Fitting a minibinder to a bacterial rhamnosyltransferase

A tryptophan sits on a helix of the protein-arginine rhamnosyltransferase from Kerstersia gyiorum, offering its broad, flat ring to a binding partner. Nearby, strands of the enzyme present a mix of greasy and polar side chains. This surface is the target for a 64-residue minibinder.

Target sequence: MTPAASALSADLFCRVIDNYGDIGVCLRLARNLSRDHGWQIRLWVDVPEALARLEPSATLHDGRGWLEGIELVHWNASPPDLPPLDICIEAFACDPPAAYLARLSPDRNLWLNLEYLSAEPWVTGCHLLPSQQANGVPKYFFFPGFLPGTGGLLREPDLLVERTHWQADRKHATALLESLGLEEAALAQWRLADCRLINLFCYPHAPLPALTSALARDTRPTLLLVPEGVAPALPAGRQGRLHVARNAFVRHAEFDRLLWSADLNLVRGEDSLVRAVWAGRPLLWHIYPQDDAAHLEKLQAWLACGSLPPAVQEAFMAWNQDSPPQPAANPDTMHSWANLLNGPAWQAWKQHARHDSDTQARQPDLGQQLVAFCQGKLPSP

Starting binder sequence: MSSRKLPKRVSIQLIDGAINYIDQNPDFDFEEVEGILELIFAKEIEELDDKLDALLKKAKEKSQ

Folding the sequences together gives this model.
């Protein structure tokens, strides 16, 4: 008798806390489990409008809908009373409805808390630990991560093959840029020989003047893409060798292709960091700030996982300052960008980015590890 | 090599889980509860050990 290598079923609960980061991770995971592992997925969202911005075809009627074989459920103050599926995946401790949780059974259901991504050392000690709940069901921590002993990073099976094909021919980037509705001057900038492409997806406090001044004076022309709503004070248009162009918000697949097209990706949050790692190109992470500077410990832990050149590590720290460096107090800020973007540091950064992508790709991805854990924990038929 | 402090949120979930485990299991394994406490307080324990070693070293130096 062939065991049912059949798909498991899961309820994935998402609550929007960091705008698009939380729902973005959940949507990618739902697609990966459904498409690549054949699971039945029911995606519970508290803010359907955020989902619709990422995927306009994700339409709900009377709080219910379908996207690519994924069942969509709006959960609000009066959530639908649906029987639990095999697995409850609670994203980021979002606390699923009490009536739903009361129907979970340790004999029939598995309960996971999908945690935020971290490279911090304590993660390996906590990954897959149970937290016994009042209803008698253990809720297991499931931590994504960069190190062995963590749940890995989300990666679709064909992602790196598609990336490699995309990056082999500049015409793919050109076609994508032409589709974004950019002004002709921006496209003309892109067509210049040796033009650098940079994506800028940062929080409002990013120290932009040092970067834009350095790019304006750089020996290479640069096209800086800035999504609408990002860095609203940054003027569009030409500044010396720099052209700043704004692009419309794009879906996940187009976002990945923008990252694959760029020479440097300035990304924010956790979902975009993972996607920029898979792009295999230099990246600069703008981490979500926290009141007690706990975010800087997360940043330093991630930097410690790699072997980035010290100058690049300094750039990560400077990029995450709450206020711009004072030019007189740090006269090398512009020189630091010029050195990072050109010469030996740039070459080392590029090599590290590809090496990091390859290294992470040799580990089981998040979907594989989550599926293996669930298969090992669920009661036998 | 030194332990890092767990986020408060993770620590609270581990503590609440240990309380529920004790409540639901009259024959609970104390070593499991102790293991959770050691995980939560590993950094503080290491710091106290370092300070104790410094104290003992200083006391030995003053005693001759």
């Amino acid at each position: 008798m062939t065991p049912a290598a059949s798909a498991l079923s899961a309820d994935l609960f998402c609550r929007v806390i960091d705008n698009y980061g939380d729902i973005g991770v959940c949507l990618r995971l739902a697609r990966n489990l459904s498409r690549d592992h054949g699971w039945q997925i029911r995606l519970w969202v508290d803010v359907p409008e955020a989902l619709a911005r990422l995927e306009p075809s994700a339409t709900l009627h009377d709080g219910r809908g379908w996207l690519e074989g994924i069942e969509l459920v709006h959960w609000n103050a009066s959530p639908p009373d649906l029987p639990p599926l095999d697995i409850c995946i609670e994203a980021f401790a979002c606390d699923p409805p009490a009536a739903y949780l009361a129907r979970l059974s340790p004999d029939r259901n598995l309960w996971l808390n999908l945690e935020y991504l971290s490279a911090e050392p304590w993660v390996t000690g906590c990954h897959l630990l149970p937290s016994q709940q009042a209803n008698g069901v253990p809720k297991y921590f499931f931590f994504p991560g960069f190190l062995p002993g963590t749940g890995g990073l989300l990666r679709e099976p064909d992602l790196l093959v598609e990336r490699t094909h995309w990056q082999a021919d500049r015409k793919h980037a050109t076609a994508l840029l032409e589709s974004l509705g950019l002004e002709e001057a921006a496209l003309a900038q892109w067509r210049l020989a040796d033009c650098r492409l940079i994506n800028l997806f940062c929080y409002p406090h990013a120290p932009l003047p040092a970067l834009t001044s350095a790019l304006a004076r750089d020996t290479r022309p640069t096209l800086l893409l800035v999504p609408e709503g990002v860095a609203p004070a940054l003027p569009a248009g030409r500044q010396g060798r720099l052209h700043v162009a704004r692009n419309a918000f794009v879906r996940h697949a187009e976002f990945d292709r923008l990252l694959w097209s760029a020479d440097l990706n300035l990304v924010r949050g956790e979902d975009s960091l993972v996607r920029a790692v898979w792009a295999g190109r230099p990246l600069l992470w703008h981490i979500y700030p926290q009141d007690d500077a706990a975010h800087l410990e997360k940043l330093q832990a991630w930097l410690a996982c790699g072997s980035l050149p010290p100058a690049v590590q300094e750039a990560f720290m400077a990029w995450n300052q709450d206020s711009p460096p004072q030019p007189a107090a740090n006269p090398d800020t512009m020189h630091s960008w010029a050195n990072l973007l050109n010469g030996p540091a740039w070459q080392a950064w590029k090599q590290h980015a590809r090496h990091d992508s390859d290294t992470q790709a040799r580990q089981p991805d998040l979907g594989q590890q989550l599926v293996a854990f669930c298969q090992g924990k669920l009661p036998s038929p | 090599m030194s332990s890092r402090k767990l986020p408060k949120r993770v620590s609270i979930q581990l503590i609440d889980g240990a309380i529920n485990y004790i409540d639901q299991n009259p024959d609970f394994d104390f070593e499991e509860v102790e293991g959770i406490l050691e995980l939560i307080f590993a950094k503080e324990i290491e710091e106290l050990d370092d300070k104790l070693d410094a104290l003992l070293k200083k006391a030995k130096e003053k005693s001759q």

The tryptophan is W122, and the binder's first helix meets it with R4, L6, P7 and V10. Binder R9 forms a salt bridge with target E115, while V10, Q13 and L14 lie against target F141. Farther along the helix, N20, Y21 and Q24 meet the target strand carrying Q132 and Q133.

Nothing here is measured: the structures are computed, and each effect on binding is a prediction drawn from the modelled interface. Every mutant is built on and compared with the working design, meaning the best design so far.

The first mutant changes L to M at position 14 and L to I at position 39. Binder L14 rests on target F141, and L39, on the second helix, only grazes target G125, C126 and L129. The pair is predicted to be deleterious, so the starting design stays. Both new residues keep the same neighbors, which leaves the loss unexplained and attributable to either mutation.

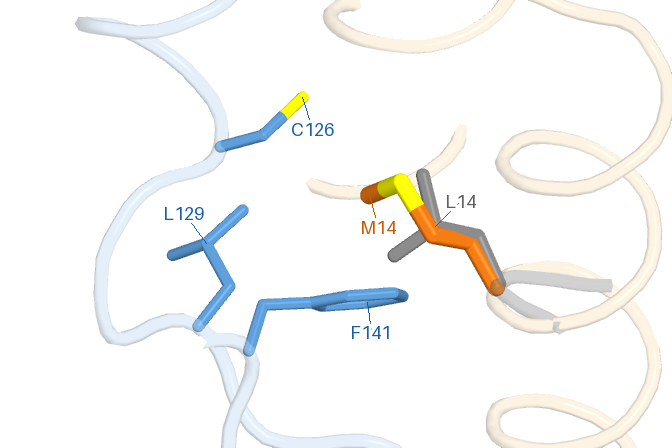
L to M at position 14, with the old side chain in gray, the new one in orange, and target C126, L129 and F141 in blue. The close-ups each come from a single predicted structure, whose polar contacts are dashed; the description keeps to bonds found in a majority of the models.

Next comes L to I at position 37, a second-helix site with no lasting contact with the target. The prediction is neutral, and the mutation is not kept. Isoleucine does not engage the target either, as might be expected for a conservative swap outside the interface.

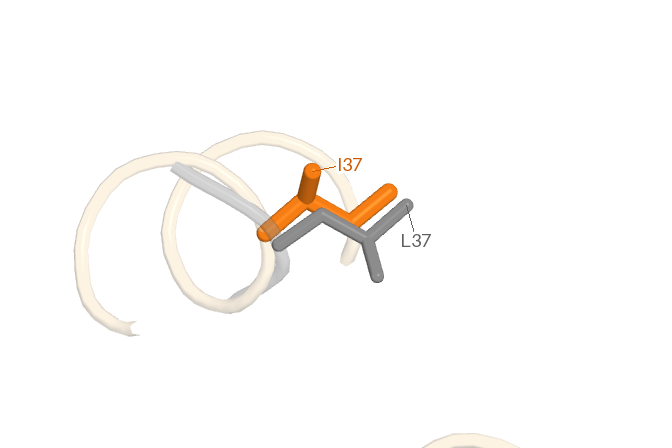
L to I at position 37, with no target residue near enough to draw.

Changing K to R at position 5 alters a residue that just brushes target W122. This is also predicted to be neutral and is set aside. Arginine keeps both the positive charge and the glancing contact, so the target probably sees little difference.

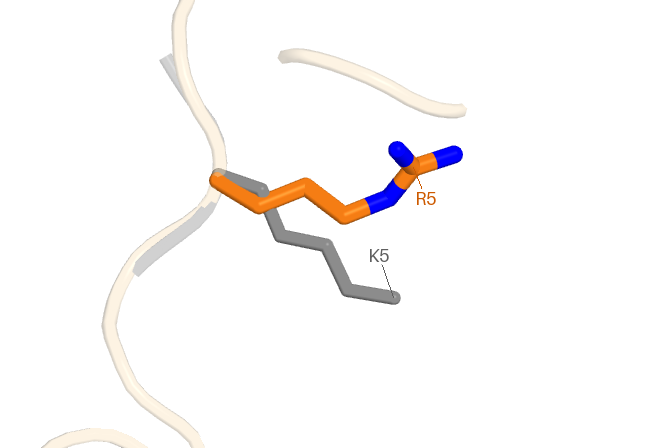
K to R at position 5, with no target residue close enough to show.

Another mutant combines K to E at position 5 with K to F at position 43. Binder K5 skims target W122, while K43, on the second helix, has no stable partner on the target. Together they are predicted to be beneficial, and both enter the working design. E5 loses touch with the target, but F43 settles against W122. The first helix adjusts too: R9 gains contact with target A93, V10 with C126 and L14 with L129, while L6 leaves C126. An aromatic ring against the tryptophan is a plausible source of the gain, though this mutant alone cannot separate the two mutations.

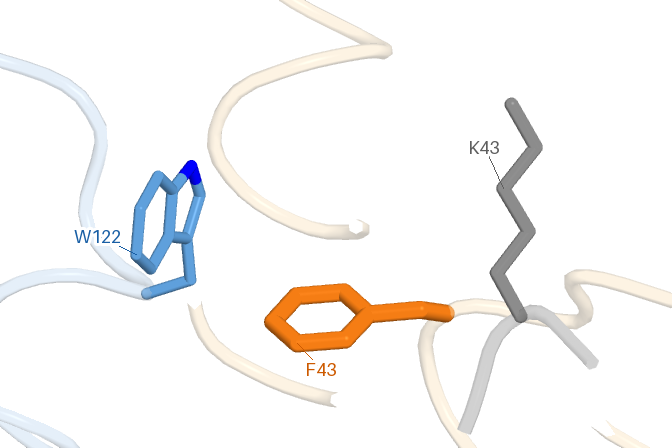
K to F at position 43 beside target W122, with the old binder laid onto the new pose.

Toward the end of the first helix, Q to L at position 24 replaces a glutamine that hydrogen bonds to target Q132 and to the backbone of Q133. The change is predicted to be strongly deleterious and is dropped. The mutant cannot be placed reliably on the target, so its contacts are unknown. Leucine's side chain cannot form those hydrogen bonds, and this version of the binder may depend on them.

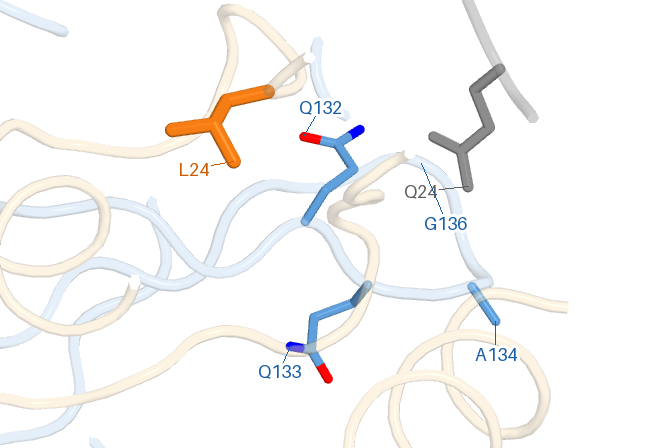
Q to L at position 24, laid onto the earlier design's pose, with target Q132, Q133, A134 and G136.

Back near the start of the helix, L to F at position 6 enlarges a side chain that leans on target W122. It is predicted to be beneficial and is carried forward. F6 keeps W122 and also reaches target E115 and F143. Binder V10 picks up F143 as well, while L39 loses its contact with target C126. The larger ring seems to fill space between the target's aromatic residues, which helps at least in this background.

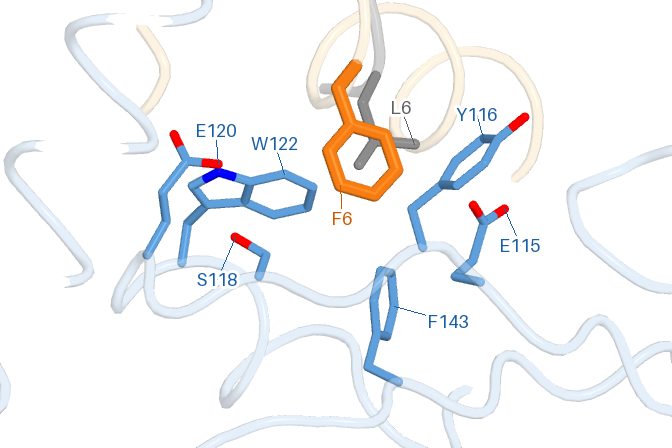
L to F at position 6 among target E115, Y116, S118, E120, W122 and F143.

Binder F43 now lies against target W122 and C126, and the next mutation is F to V at position 43. The predicted effect is strongly deleterious, so phenylalanine stays. Valine makes no steady contact with the target, although binder L39 regains C126. Because it comes alone, this mutation shows that position 43 matters to the prediction, most likely because a short side chain cannot reach the tryptophan from the second helix.

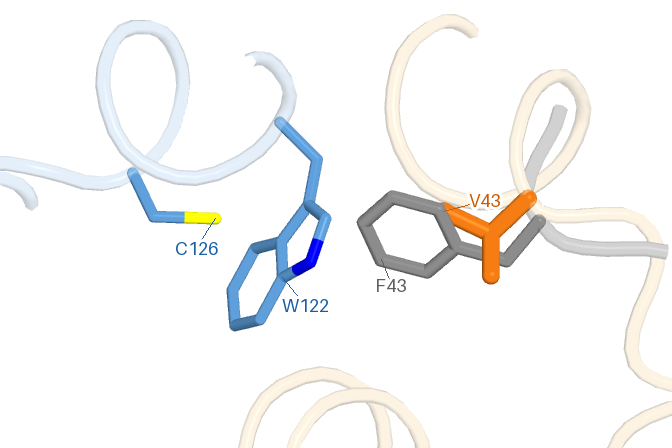
F to V at position 43, with target W122 and C126.

A double mutant pairs S to N at position 3 with Q to S at position 24. Binder S3 lightly touches target A294 and E297, and Q24 holds its hydrogen bonds to Q132 and Q133. It is predicted to be highly deleterious and is discarded. N3 only grazes target Y116 and Q290, S24 hardly reaches Q132, and binder N20 no longer rests against Q133. Serine is polar but probably too short to stand in for glutamine, though position 3 may share the blame.

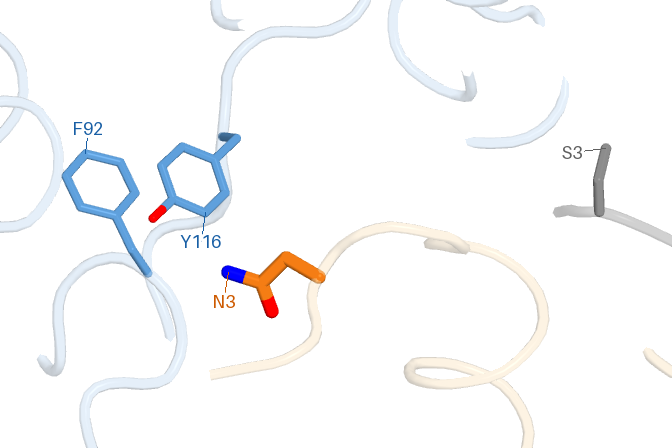
S to N at position 3 near target F92 and Y116, with the old binder laid onto the new pose.

S to G at position 3 is then tried with R to V at position 4. The serine has only its faint contacts with target A294 and E297, while R4 at this stage forms a salt bridge with E297. The prediction is strongly deleterious, leaving the working design unchanged. Neither new residue holds on to the target, and binder F6 loses E115 and F143. The missing salt bridge could be responsible, or the start of the helix could be loosening, since glycine and valine are both poor helix formers.

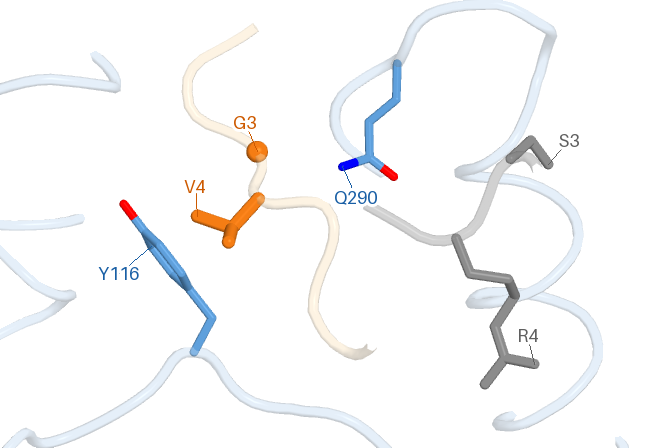
S to G at position 3 and R to V at position 4 near target Y116 and Q290, with the old binder laid onto the new pose.

F to L at position 6 and F to K at position 43 restore two starting residues. Both rings touch target W122, with F6 also meeting E115 and F143, and F43 meeting C126. Removing them together is predicted to be strongly deleterious, and both rings stay. L6 contacts only target C126, K43 finds no steady partner, and binder V10 loses C126 and F143. This suggests that the hydrophobic cluster around W122 has thinned, although the loss of F43 might account for much of the effect.

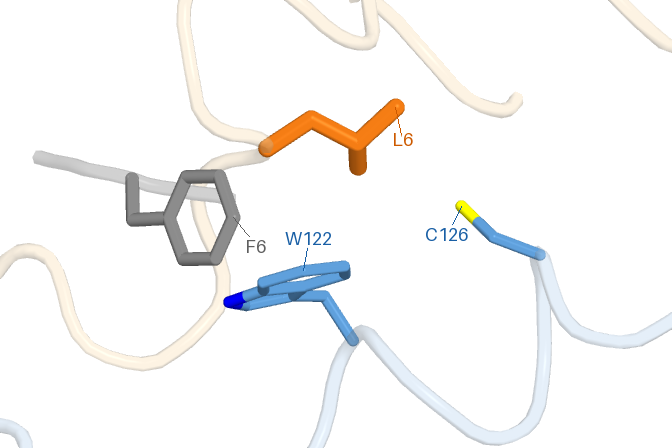
F to L at position 6 with target W122 and C126, the old binder laid onto the new pose.

P to K at position 7 changes another residue that sits against target W122. The mutation is predicted to be beneficial and joins the working design. K7 keeps that contact, and new hydrogen bonds appear nearby, from the backbone of binder M1 to target K298 and from binder S3 to target E120. Proline constrains the backbone and lacks the amide hydrogen that helices use, so replacing it may let the binder's first residues settle closer to the target. Lysine's long carbon chain can still lie along the tryptophan.

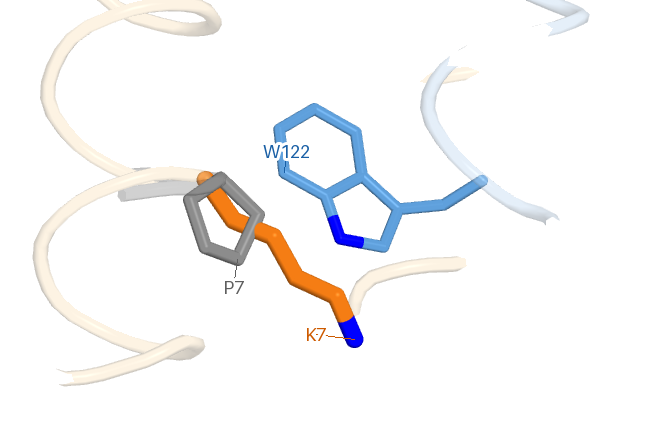
P to K at position 7 beside target W122.

N to T at position 20 alters a residue that nestles against target Q132 and Q133 and hydrogen bonds to the Q132 backbone. The predicted result is neutral, and asparagine is retained. Threonine keeps the packing without the hydrogen bond, while binder Q24 gives up its packing against Q132 and gains a hydrogen bond to the backbone of target A134. The gain may offset the losses.

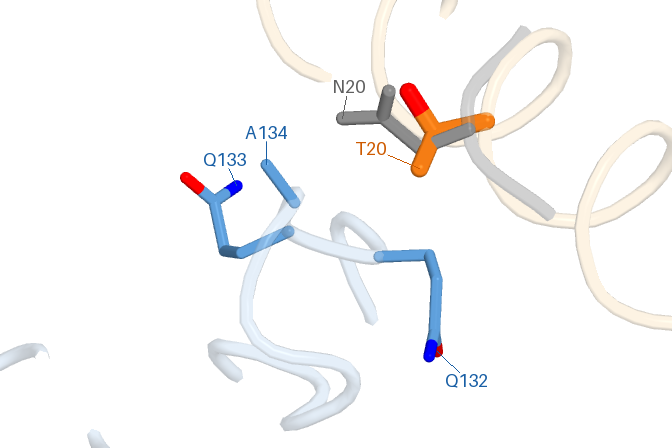
N to T at position 20, with target Q132, Q133 and A134.

The next mutant joins S to T at position 2 with Q to L at position 24. Binder S2, in the opening loop, brushes target Q290, and Q24 lies against Q132 while hydrogen bonding to it and to the Q133 backbone. The combination is predicted to be neutral and is not adopted. L24 keeps only the packing against Q132, but T2 now sits against target Q290 and A294, and binder S3 against E297. The same leucine fared very badly before, so the hydrogen bonds at position 24 are not always essential. Better anchoring elsewhere, from T2 or the mutations adopted since, may cover their loss.

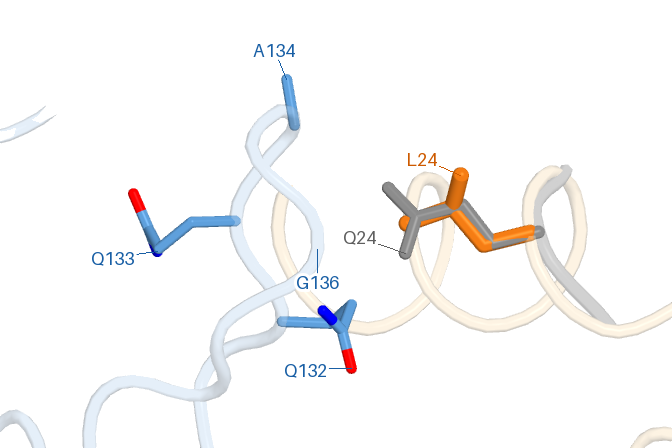
Q to L at position 24, with target Q132, Q133, A134 and G136.

S to Y at position 3 comes with F to M at position 43. Binder S3 hydrogen bonds to target E120, and F43 covers W122 and C126. This mutant is predicted to be deleterious, so neither mutation is kept. Y3 trades the hydrogen bond for contact with target A294, and M43 reaches only W122. Binder R4 gains salt bridges to target D292 and E297, but M1 loses both Y116 and K298. The cost could come from the rearranged N-terminus, the missing ring, or both.

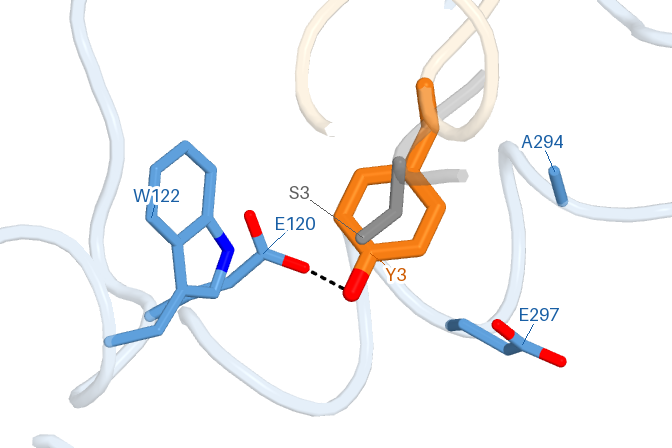
S to Y at position 3, with target E120, W122, A294 and E297.

F to L at position 6 returns, now alongside I to L at position 12. Binder F6 touches target E115, Y116, W122 and F143, whereas I12 has no regular contact with the target. The pair is predicted to be neutral, and the working design stands. L6 keeps only W122, binder V10 loses target F143, and L12 stays out of the interface. The contacts do not explain why this costs so little. The ring may matter less once K7 is present, or L12 may compensate indirectly.

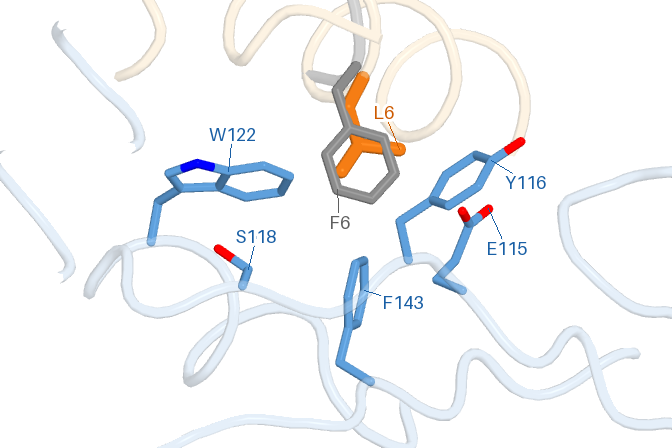
F to L at position 6, with target E115, Y116, S118, W122 and F143.

The best design overall carries K to E at position 5, L to F at position 6, P to K at position 7 and K to F at position 43. It is predicted to bind far better than the starting design, and its interface is modelled with confidence.

Final binder sequence: MSSREFKKRVSIQLIDGAINYIDQNPDFDFEEVEGILELIFAFEIEELDDKLDALLKKAKEKSQ

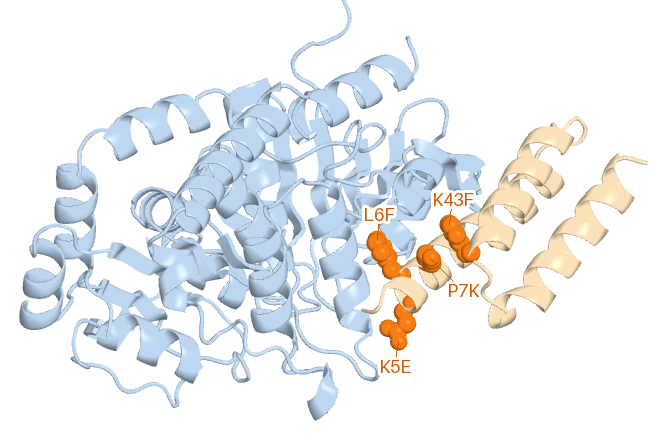
The final complex, with the target in pale blue, the binder in pale orange and the side chains that differ from the start as orange spheres.

The predictions favor a binder that surrounds target W122 from both helices. The clearest preference is for phenylalanine at binder position 43, since every mutant that replaces it fares worse. Lysine is favored over proline at position 7. Phenylalanine helps at position 6, though leucine can be tolerated, and E5 has no demonstrated benefit of its own. In the modelled interface, hydrophobic V10 and L14 cover target F141, R9 pairs with target E115, and Q13 makes a backbone hydrogen bond to target S131, although none of these positions is tested alone.

At the edges, the predictions lean toward a small polar serine at binder position 3, near target E120, and accept asparagine or threonine at position 20. Glutamine is the safest choice at position 24, where it can hydrogen bond to target Q132 and Q133. The things to avoid are a short side chain at position 43, glycine and valine together at positions 3 and 4, and methionine at 14 combined with isoleucine at 39. Giving up the hydrogen bonds at position 24 also looks risky unless the rest of the binder is well anchored.